The binder covers a surface where strands and loops lie alongside a helix, with hydrophobic side chains set among acidic ones. This surface belongs to a DUF6894 domain-containing protein from Bradyrhizobium, and the binder is a 120-residue nanobody. All structures and binding outcomes here are computed predictions, not measurements.

Here is the target: MPRYYFDLRDDTGVALDEEGLELASSRAVQAEAAKSVADMARDAIVSAPAAGGRQSMAIDVRDARGPVMQVNFSFAIETFRTPSTSRDH

And here is our starting binder: ELQLVESGGGLVQAGGSLTVSCAASGDLSDGNRLGWSRQAPGKERELVAEIKYGRYKSYADTVKGRFTISRDNAKNTLYLQMNSLKPEDTAMYYCAAREFTRHGEIEEHWGQGTQVTVSG

Co-folded model of the target and the binder:
């Protein structure tokens, strides 16, 4: 089975997947990338400062022949206030 | 209440090898980030090695190729294998686990450290 590597990319840089996984289908590759980006996203969202801007991250999937796919995720946290009731003047 | 206890530190000659261990009172498989940091006298604590999301290993540039982080889930233990040790690796080595609570908060757990001294 081919071996695929799922590198983590965010605003601070890239963390290489040195071990990889042997996977038999493109659906399995995509599912693993989705799991990996979900782990990153949860960590980033929970840790985000209240006034933080947009953050971007990705999983770069590669095999022995080079890049295969990239799964991207970005988010921003927006805080709303309760609307004030208006009064006629 | 996860508790972490480091062991295996000691005095070793330059070029030697040493493994430090971190025994956990709780299940390490729930840890979002598991890692080793070190602090030399008069310096800030620095991250040495980390396992993120149960899988992604990363190393400080100063130890890459010489140190290996691993874990044994059956023993609930985190390891740091240190090879080709240098005097500059002399420090207190701390094990850490970072996890999310069921309320979405971040908890960091640190051990008390184990001393590694590399003589030249």
């Amino acid at each position: 089975m081919p071996r695929y590597y799922f590198d983590l990319r965010d605003d601070t840089g890239v963390a290489l997947d040195e071990e990889g996984l042997e996977l038999a289908s493109s659906r399995a590759v995509q599912a693993e990338a989705a799991k990996s980006v979900a782990d990153m996203a949860r960590d980033a969202i929970v840790s985000a400062p209240a006034a933080g801007g947009r953050q971007s991250m990705a999983i770069d999937v590669r095999d022995a022949r080079g890049p295969v796919m990239q799964v991207n995720f970005s988010f921003a946290i927006e805080t709303f206030r309760t609307p004030s009731t208006s009064r006629d003047h | 209440e996860l508790q972490l206890v480091e062991s295996g530190g000691g005095l070793v000659q330059a070029g030697g090898s040493l493994t430090v261990s971190c025994a956990a009172s709780g299940d390490l498989s729930d840890g979002n980030r598991l890692g080793w940091s070190r602090q030399a006298p008069g310096k800030e604590r620095e991250l040495v090695a980390e396992i993120k999301y149960g899988r992604y290993k990363s190393y400080a540039d100063t130890v890459k190729g010489r140190f290996t982080i691993s874990r044994d889930n059956a023993k609930n233990t985190l390891y740091l294998q240190m090879n080709s040790l240098k005097p500059e690796d002399t420090a207190m080595y701390y094990c850490a686990a970072r996890e999310f609570t069921r309320h979405g908060e971040i908890e960091e757990h640190w051990g008390q450290g184990t001393q590694v001294t590399v003589s030249g």

We number sequentially along each chain, without an antibody scheme. In the binder's CDR2, Y53 and Y56 lie against target L8 and its neighbours, while R55 and K57 pair with acidic residues. Binder R33 in CDR1 and R98 in CDR3 both reach target D43, and binder F100 and I106 rest on the same helix. Each variant is made from the best design so far, which we call the parent sequence.

## Variant 1: N32S, Y56F, R102P

Together, N32S, Y56F and R102P are predicted to make the binder neither tighter nor looser than the parent sequence. Binder 56 stays against target F6 and L8, loses D17, and touches S36 without its former hydrogen bond. Binder 32 and 102 make little or no contact, before or after. We keep the parent.

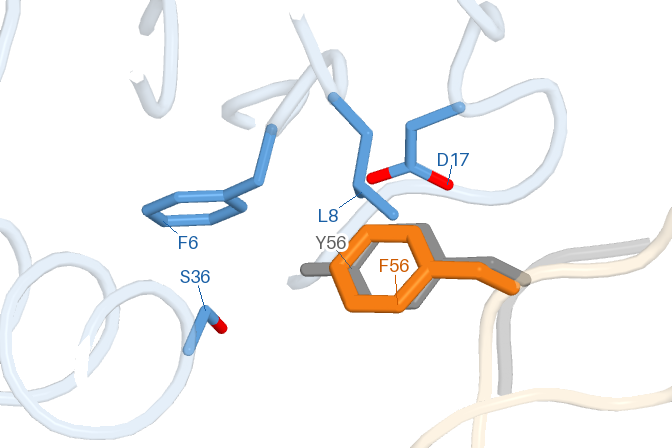
Y56F beside target F6, L8, D17 and S36, with the old side chain gray, the new one orange and target residues blue. Each close-up shows one of several predicted models, with close polar atoms joined by dashes; the discussion ignores those that don't recur across predictions.

## Variant 2: Y56L

After Y56L, the predicted affinity is lower. Tyrosine covers target F6, L8 and D17, whereas the leucine variant cannot be placed reliably. Perhaps this patch needs a broad aromatic ring.

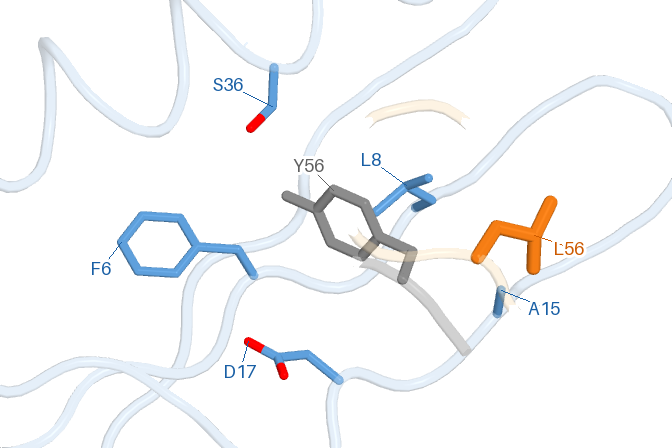
Y56L with target F6, L8, A15, D17 and S36.

## Variant 3: R33H

For binding this target, R33H is computed to be unfavorable. The arginine forms a salt bridge with target D43. The variant's position is uncertain, but histidine, shorter and mostly neutral, is probably a poor partner for that aspartate.

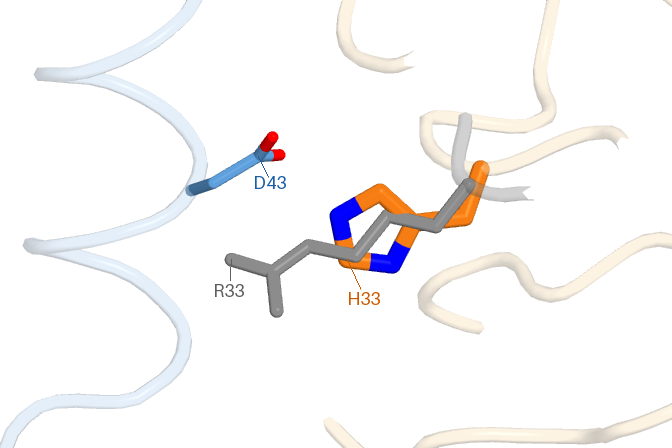
R33H beside target D43.

## Variant 4: R55Y

R55Y is expected to give a looser binder than the parent sequence. Binder R55 bridges target D17 and E32 while leaning on L21. Tyrosine has no positive charge to offer those acids, which may be why no dependable complex emerges.

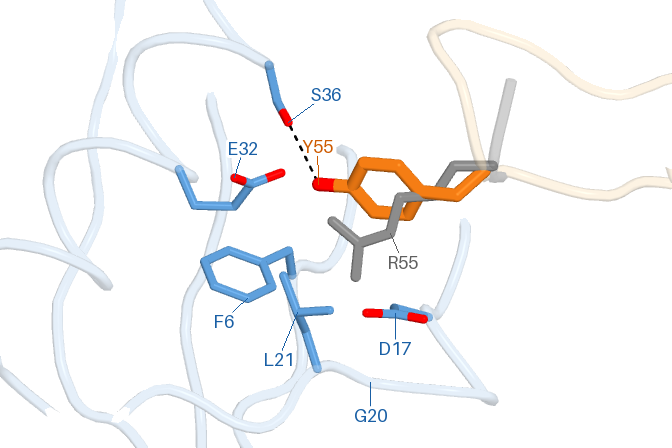
R55Y among target residues including D17, L21 and E32.

## Variant 5: R55W

With R55W, the modelled affinity is far lower, and there are no trustworthy new contacts to inspect. Tryptophan also forfeits the charge that pairs with target D17 and E32, and its bulk may add a further penalty.

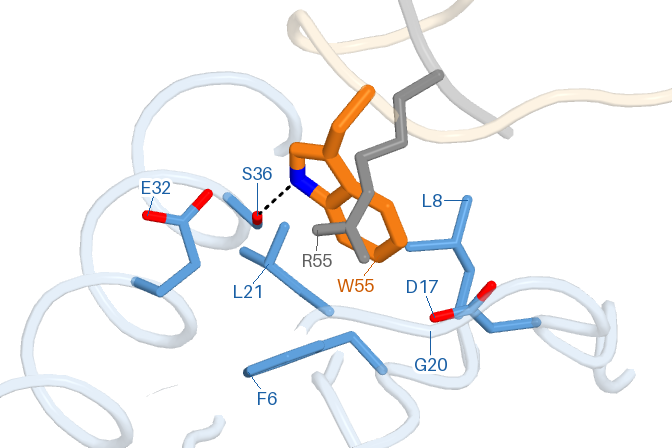
R55W near target F6, L8, D17, L21 and E32.

## Variant 6: R33Y

The prediction for R33Y is unfavorable. Tyrosine can donate a hydrogen bond, but it cannot replace the salt bridge to target D43, and how this variant would sit remains unclear.

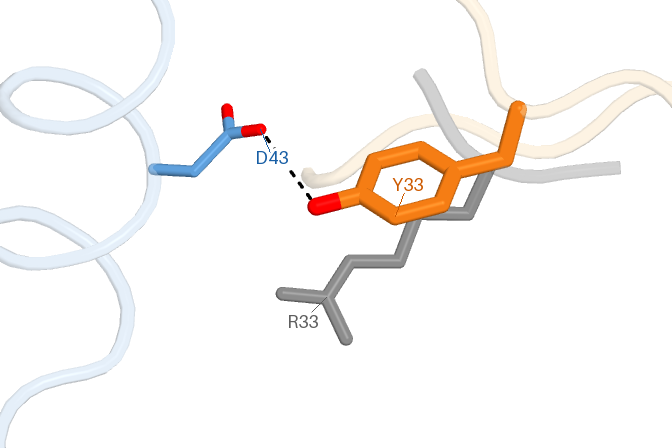
R33Y beside target D43.

## Variant 7: K52L

K52L is predicted to leave binding about as tight as in the parent sequence. Neither side chain holds a lasting contact with the target. Elsewhere, binder R33 loses its salt bridge to target D43, and the contacts don't explain why that costs so little. We retain lysine.

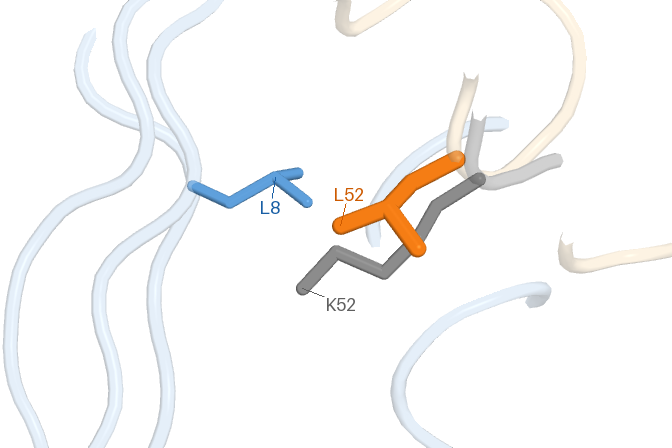
K52L near target L8.

## Variant 8: R55S

After R55S, the computed affinity is lower, with no reliable placement of the binder. A small polar residue now joins two aromatics in falling short, which points to their shared loss of charge opposite target D17 and E32.

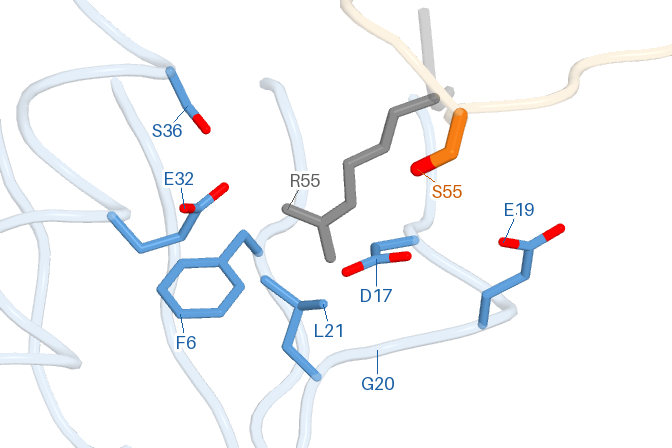
R55S, laid onto the parent's pose, near target D17, E19, L21 and E32.

## Variant 9: Y53R, R55Y, F100K

The combination of Y53R, R55Y and F100K is modelled as strongly unfavorable. In the parent, binder Y53 contacts target L8, D39 and M40 and hydrogen-bonds to D43, while binder F100 covers target R42, D43 and V46. The variant yields no convincing complex. Replacing both rings with charges may compound the cost of R55Y, though we cannot separate their shares. Our parent is still the starting sequence.

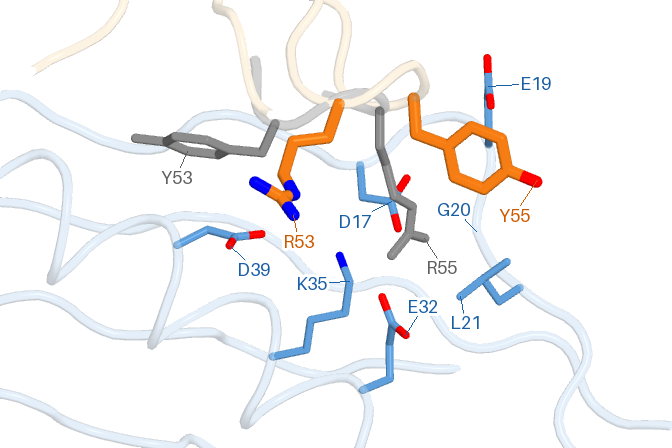
R55Y and Y53R, laid onto the parent's pose, near target D17, E32, K35 and D39.

## Variant 10: Y56F

Y56F alone is predicted to make a tighter binder than the parent sequence, and we carry it forward. The ring keeps target F6 and L8, gives up D17, and trades the S36 hydrogen bond for simple packing. Since leucine fares worse, the site seems to prefer an aromatic ring, and the hydroxyl may not repay the cost of shedding water. In the first variant, N32S, R102P or both apparently offset this gain, for reasons the contacts don't reveal.

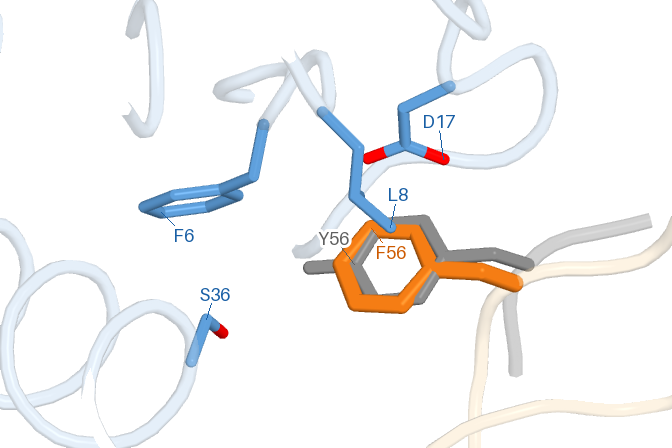
Y56F with target F6, L8, D17 and S36.

## Variant 11: R33Y

After R33Y in this new parent, the expected affinity is again lower. Tyrosine only grazes target D43, so the salt bridge is gone. Binder Y53 loses target L8, and binder F100 exchanges target R42 and V46 for S47. New contacts, including a backbone hydrogen bond between binder G104 and target V46, apparently don't compensate. Arginine stays.

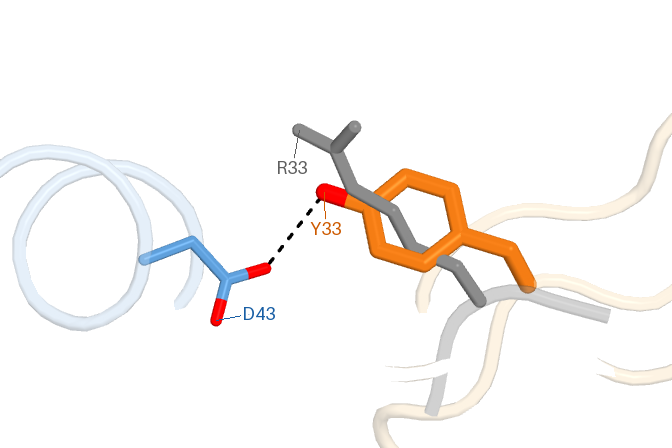
R33Y next to target D43.

## Variant 12: K52R, S58L, Y59R

Taken together, K52R, S58L and Y59R are computed to be strongly favorable. Three binder positions that had little or no contact now engage: R52 forms a salt bridge with target D10, L58 lies on target V14 and A15, and R59 pairs with target E18.

Their neighbours adjust too. Binder K57 switches from target E19 to E18 and gains a backbone-to-backbone hydrogen bond with L16, while binder F56 reaches target A15. This wider hold along the strand plausibly explains the gain, but no single change can take the credit. All three enter the parent sequence.

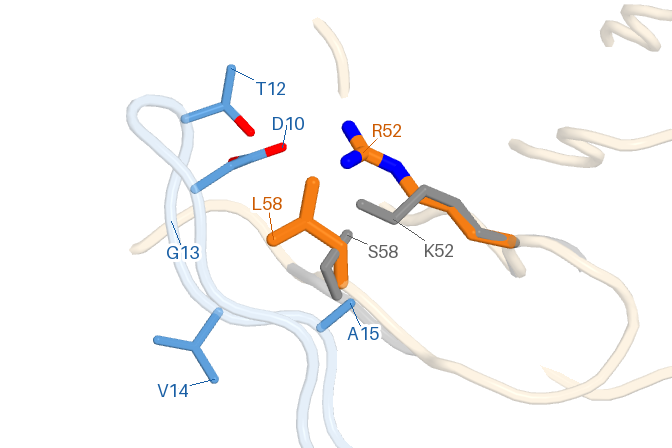
S58L and K52R near target D10, V14 and A15, with the old binder laid onto the new pose.

## Variant 13: L58F

L58F is expected to tighten binding relative to the parent sequence, and we adopt it. Leucine touches target V14 and A15, whereas phenylalanine spans T12 and A15. Its larger, flat face may cover these small residues more fully.

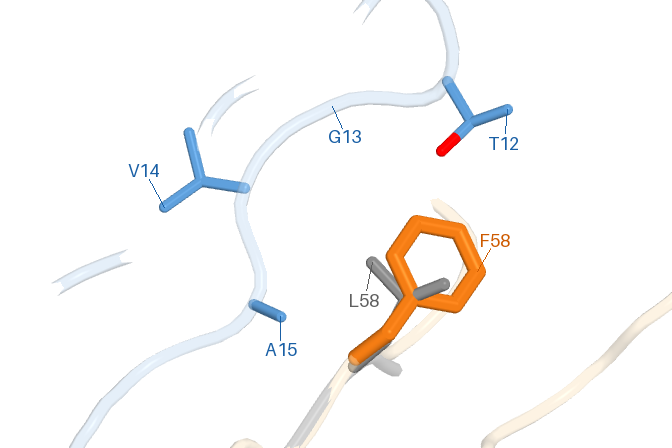
L58F against target T12, G13, V14 and A15.

## Variant 14: R52Y, F58S, I106H

After R52Y, F58S and I106H, the predicted affinity is far lower. At once we remove the charge facing target D10, the ring on T12 and A15, and the aliphatic contact with V46. The resulting arrangement is uncertain, and any of these losses could contribute.

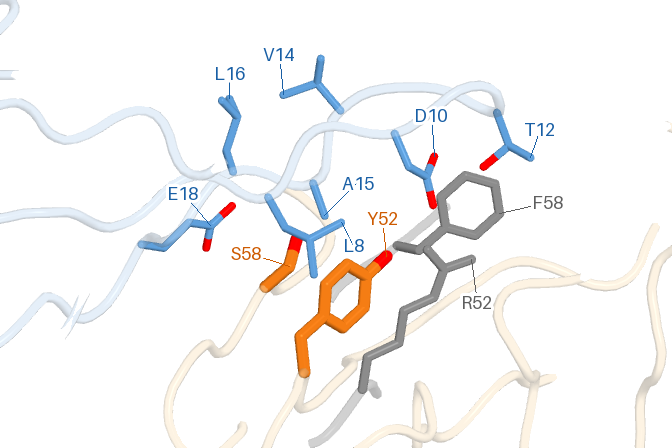
R52Y and F58S among target residues including D10, T12 and A15.

## Variant 15: R33Q, F58N, F100L

For this target, R33Q, F58N and F100L together are modelled as highly unfavorable. Binder Q33 lets go of target D43, and binder N58 merely brushes target V14 and A15. Binder F56 also trades target A15 and D17 for S36 and I59. Binder L100 still meets the target helix at D43, V46 and S47, so we might suspect the other two changes, but none is isolated here.

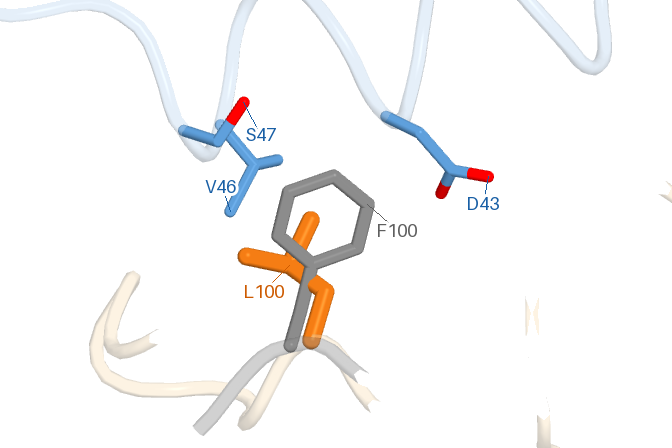
F100L near target D43, V46 and S47, with the old binder laid onto the new pose.

## Variant 16: F100I

F100I is predicted to make the binder neither tighter nor looser. In this parent, phenylalanine touches only target R42. Isoleucine adds target D43 and V46, and the backbone of binder T101 hydrogen-bonds to target R42. Extra contacts, then, need not mean a better design, and we keep F100.

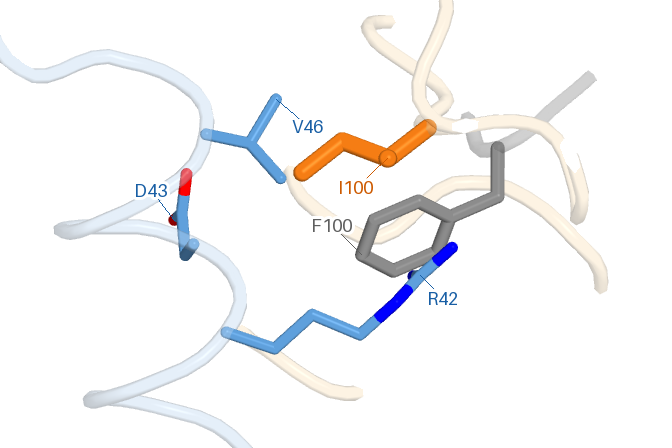
F100I with target R42, D43 and V46.

## Variant 17: F58V

After F58V, the computed affinity is far lower. Valine keeps target A15 but loses T12, and the binder shifts. Binder R52 parts from target D10, and binder F56 leaves target A15 and D17 for S36, although binder K57 regains target E19. The larger residue at 58 probably helps hold its neighbours in place, and we leave it there.

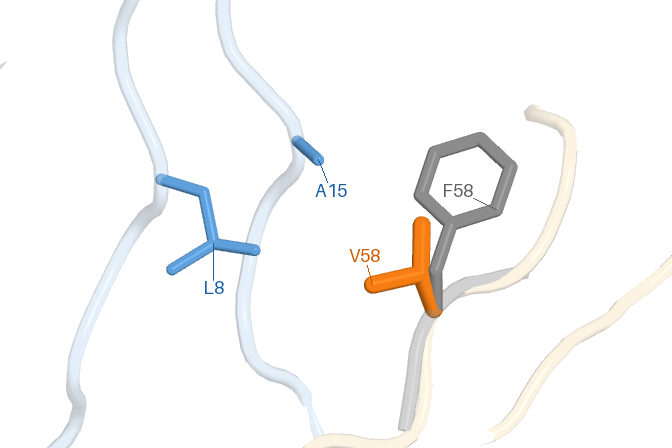
F58V near target L8 and A15, with the old binder laid onto the new pose.

## What this target wants

The best design is variant 13, predicted to bind far better than the start. It carries K52R, Y56F, S58F and Y59R, all in CDR2.

Here is its sequence: ELQLVESGGGLVQAGGSLTVSCAASGDLSDGNRLGWSRQAPGKERELVAEIRYGRFKFRADTVKGRFTISRDNAKNTLYLQMNSLKPEDTAMYYCAAREFTRHGEIEEHWGQGTQVTVSG

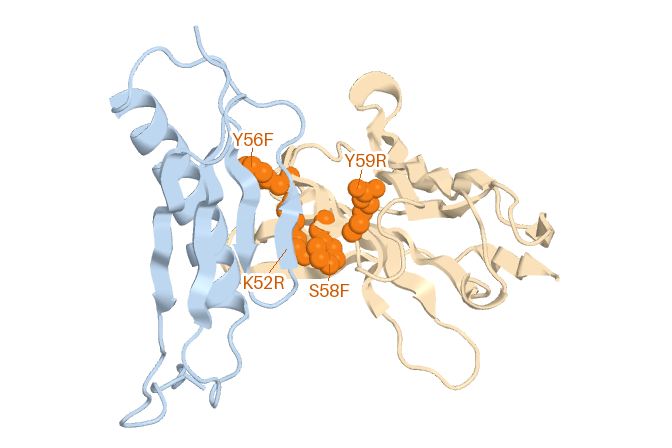
The whole final complex, with the target pale blue, the binder pale orange and side chains that differ from the start as orange spheres.

The predictions favor aromatic rings surrounded by positive charges. On the binder, that means Y53 between target L8 and the helix, phenylalanine at 56 against target F6 and L8, and another at 58 over target T12 and A15. Around them, binder R33 and R98 meet target D43, binder R52 meets target D10, and binder R55 bridges target D17 and E32. Binder K57 holds target E18 and the L16 backbone, while binder R59 has no steady contact in the final complex. Binder F100 and I106 add hydrophobic cover on the helix, with isoleucine serving about equally well at 100.

What the predictions discourage is replacing arginine at binder 33 or 55 with a neutral side chain, or exchanging the rings at 56 and 58 for smaller aliphatic ones. At those two ring positions, being hydrophobic appears not to be enough without the right size and shape.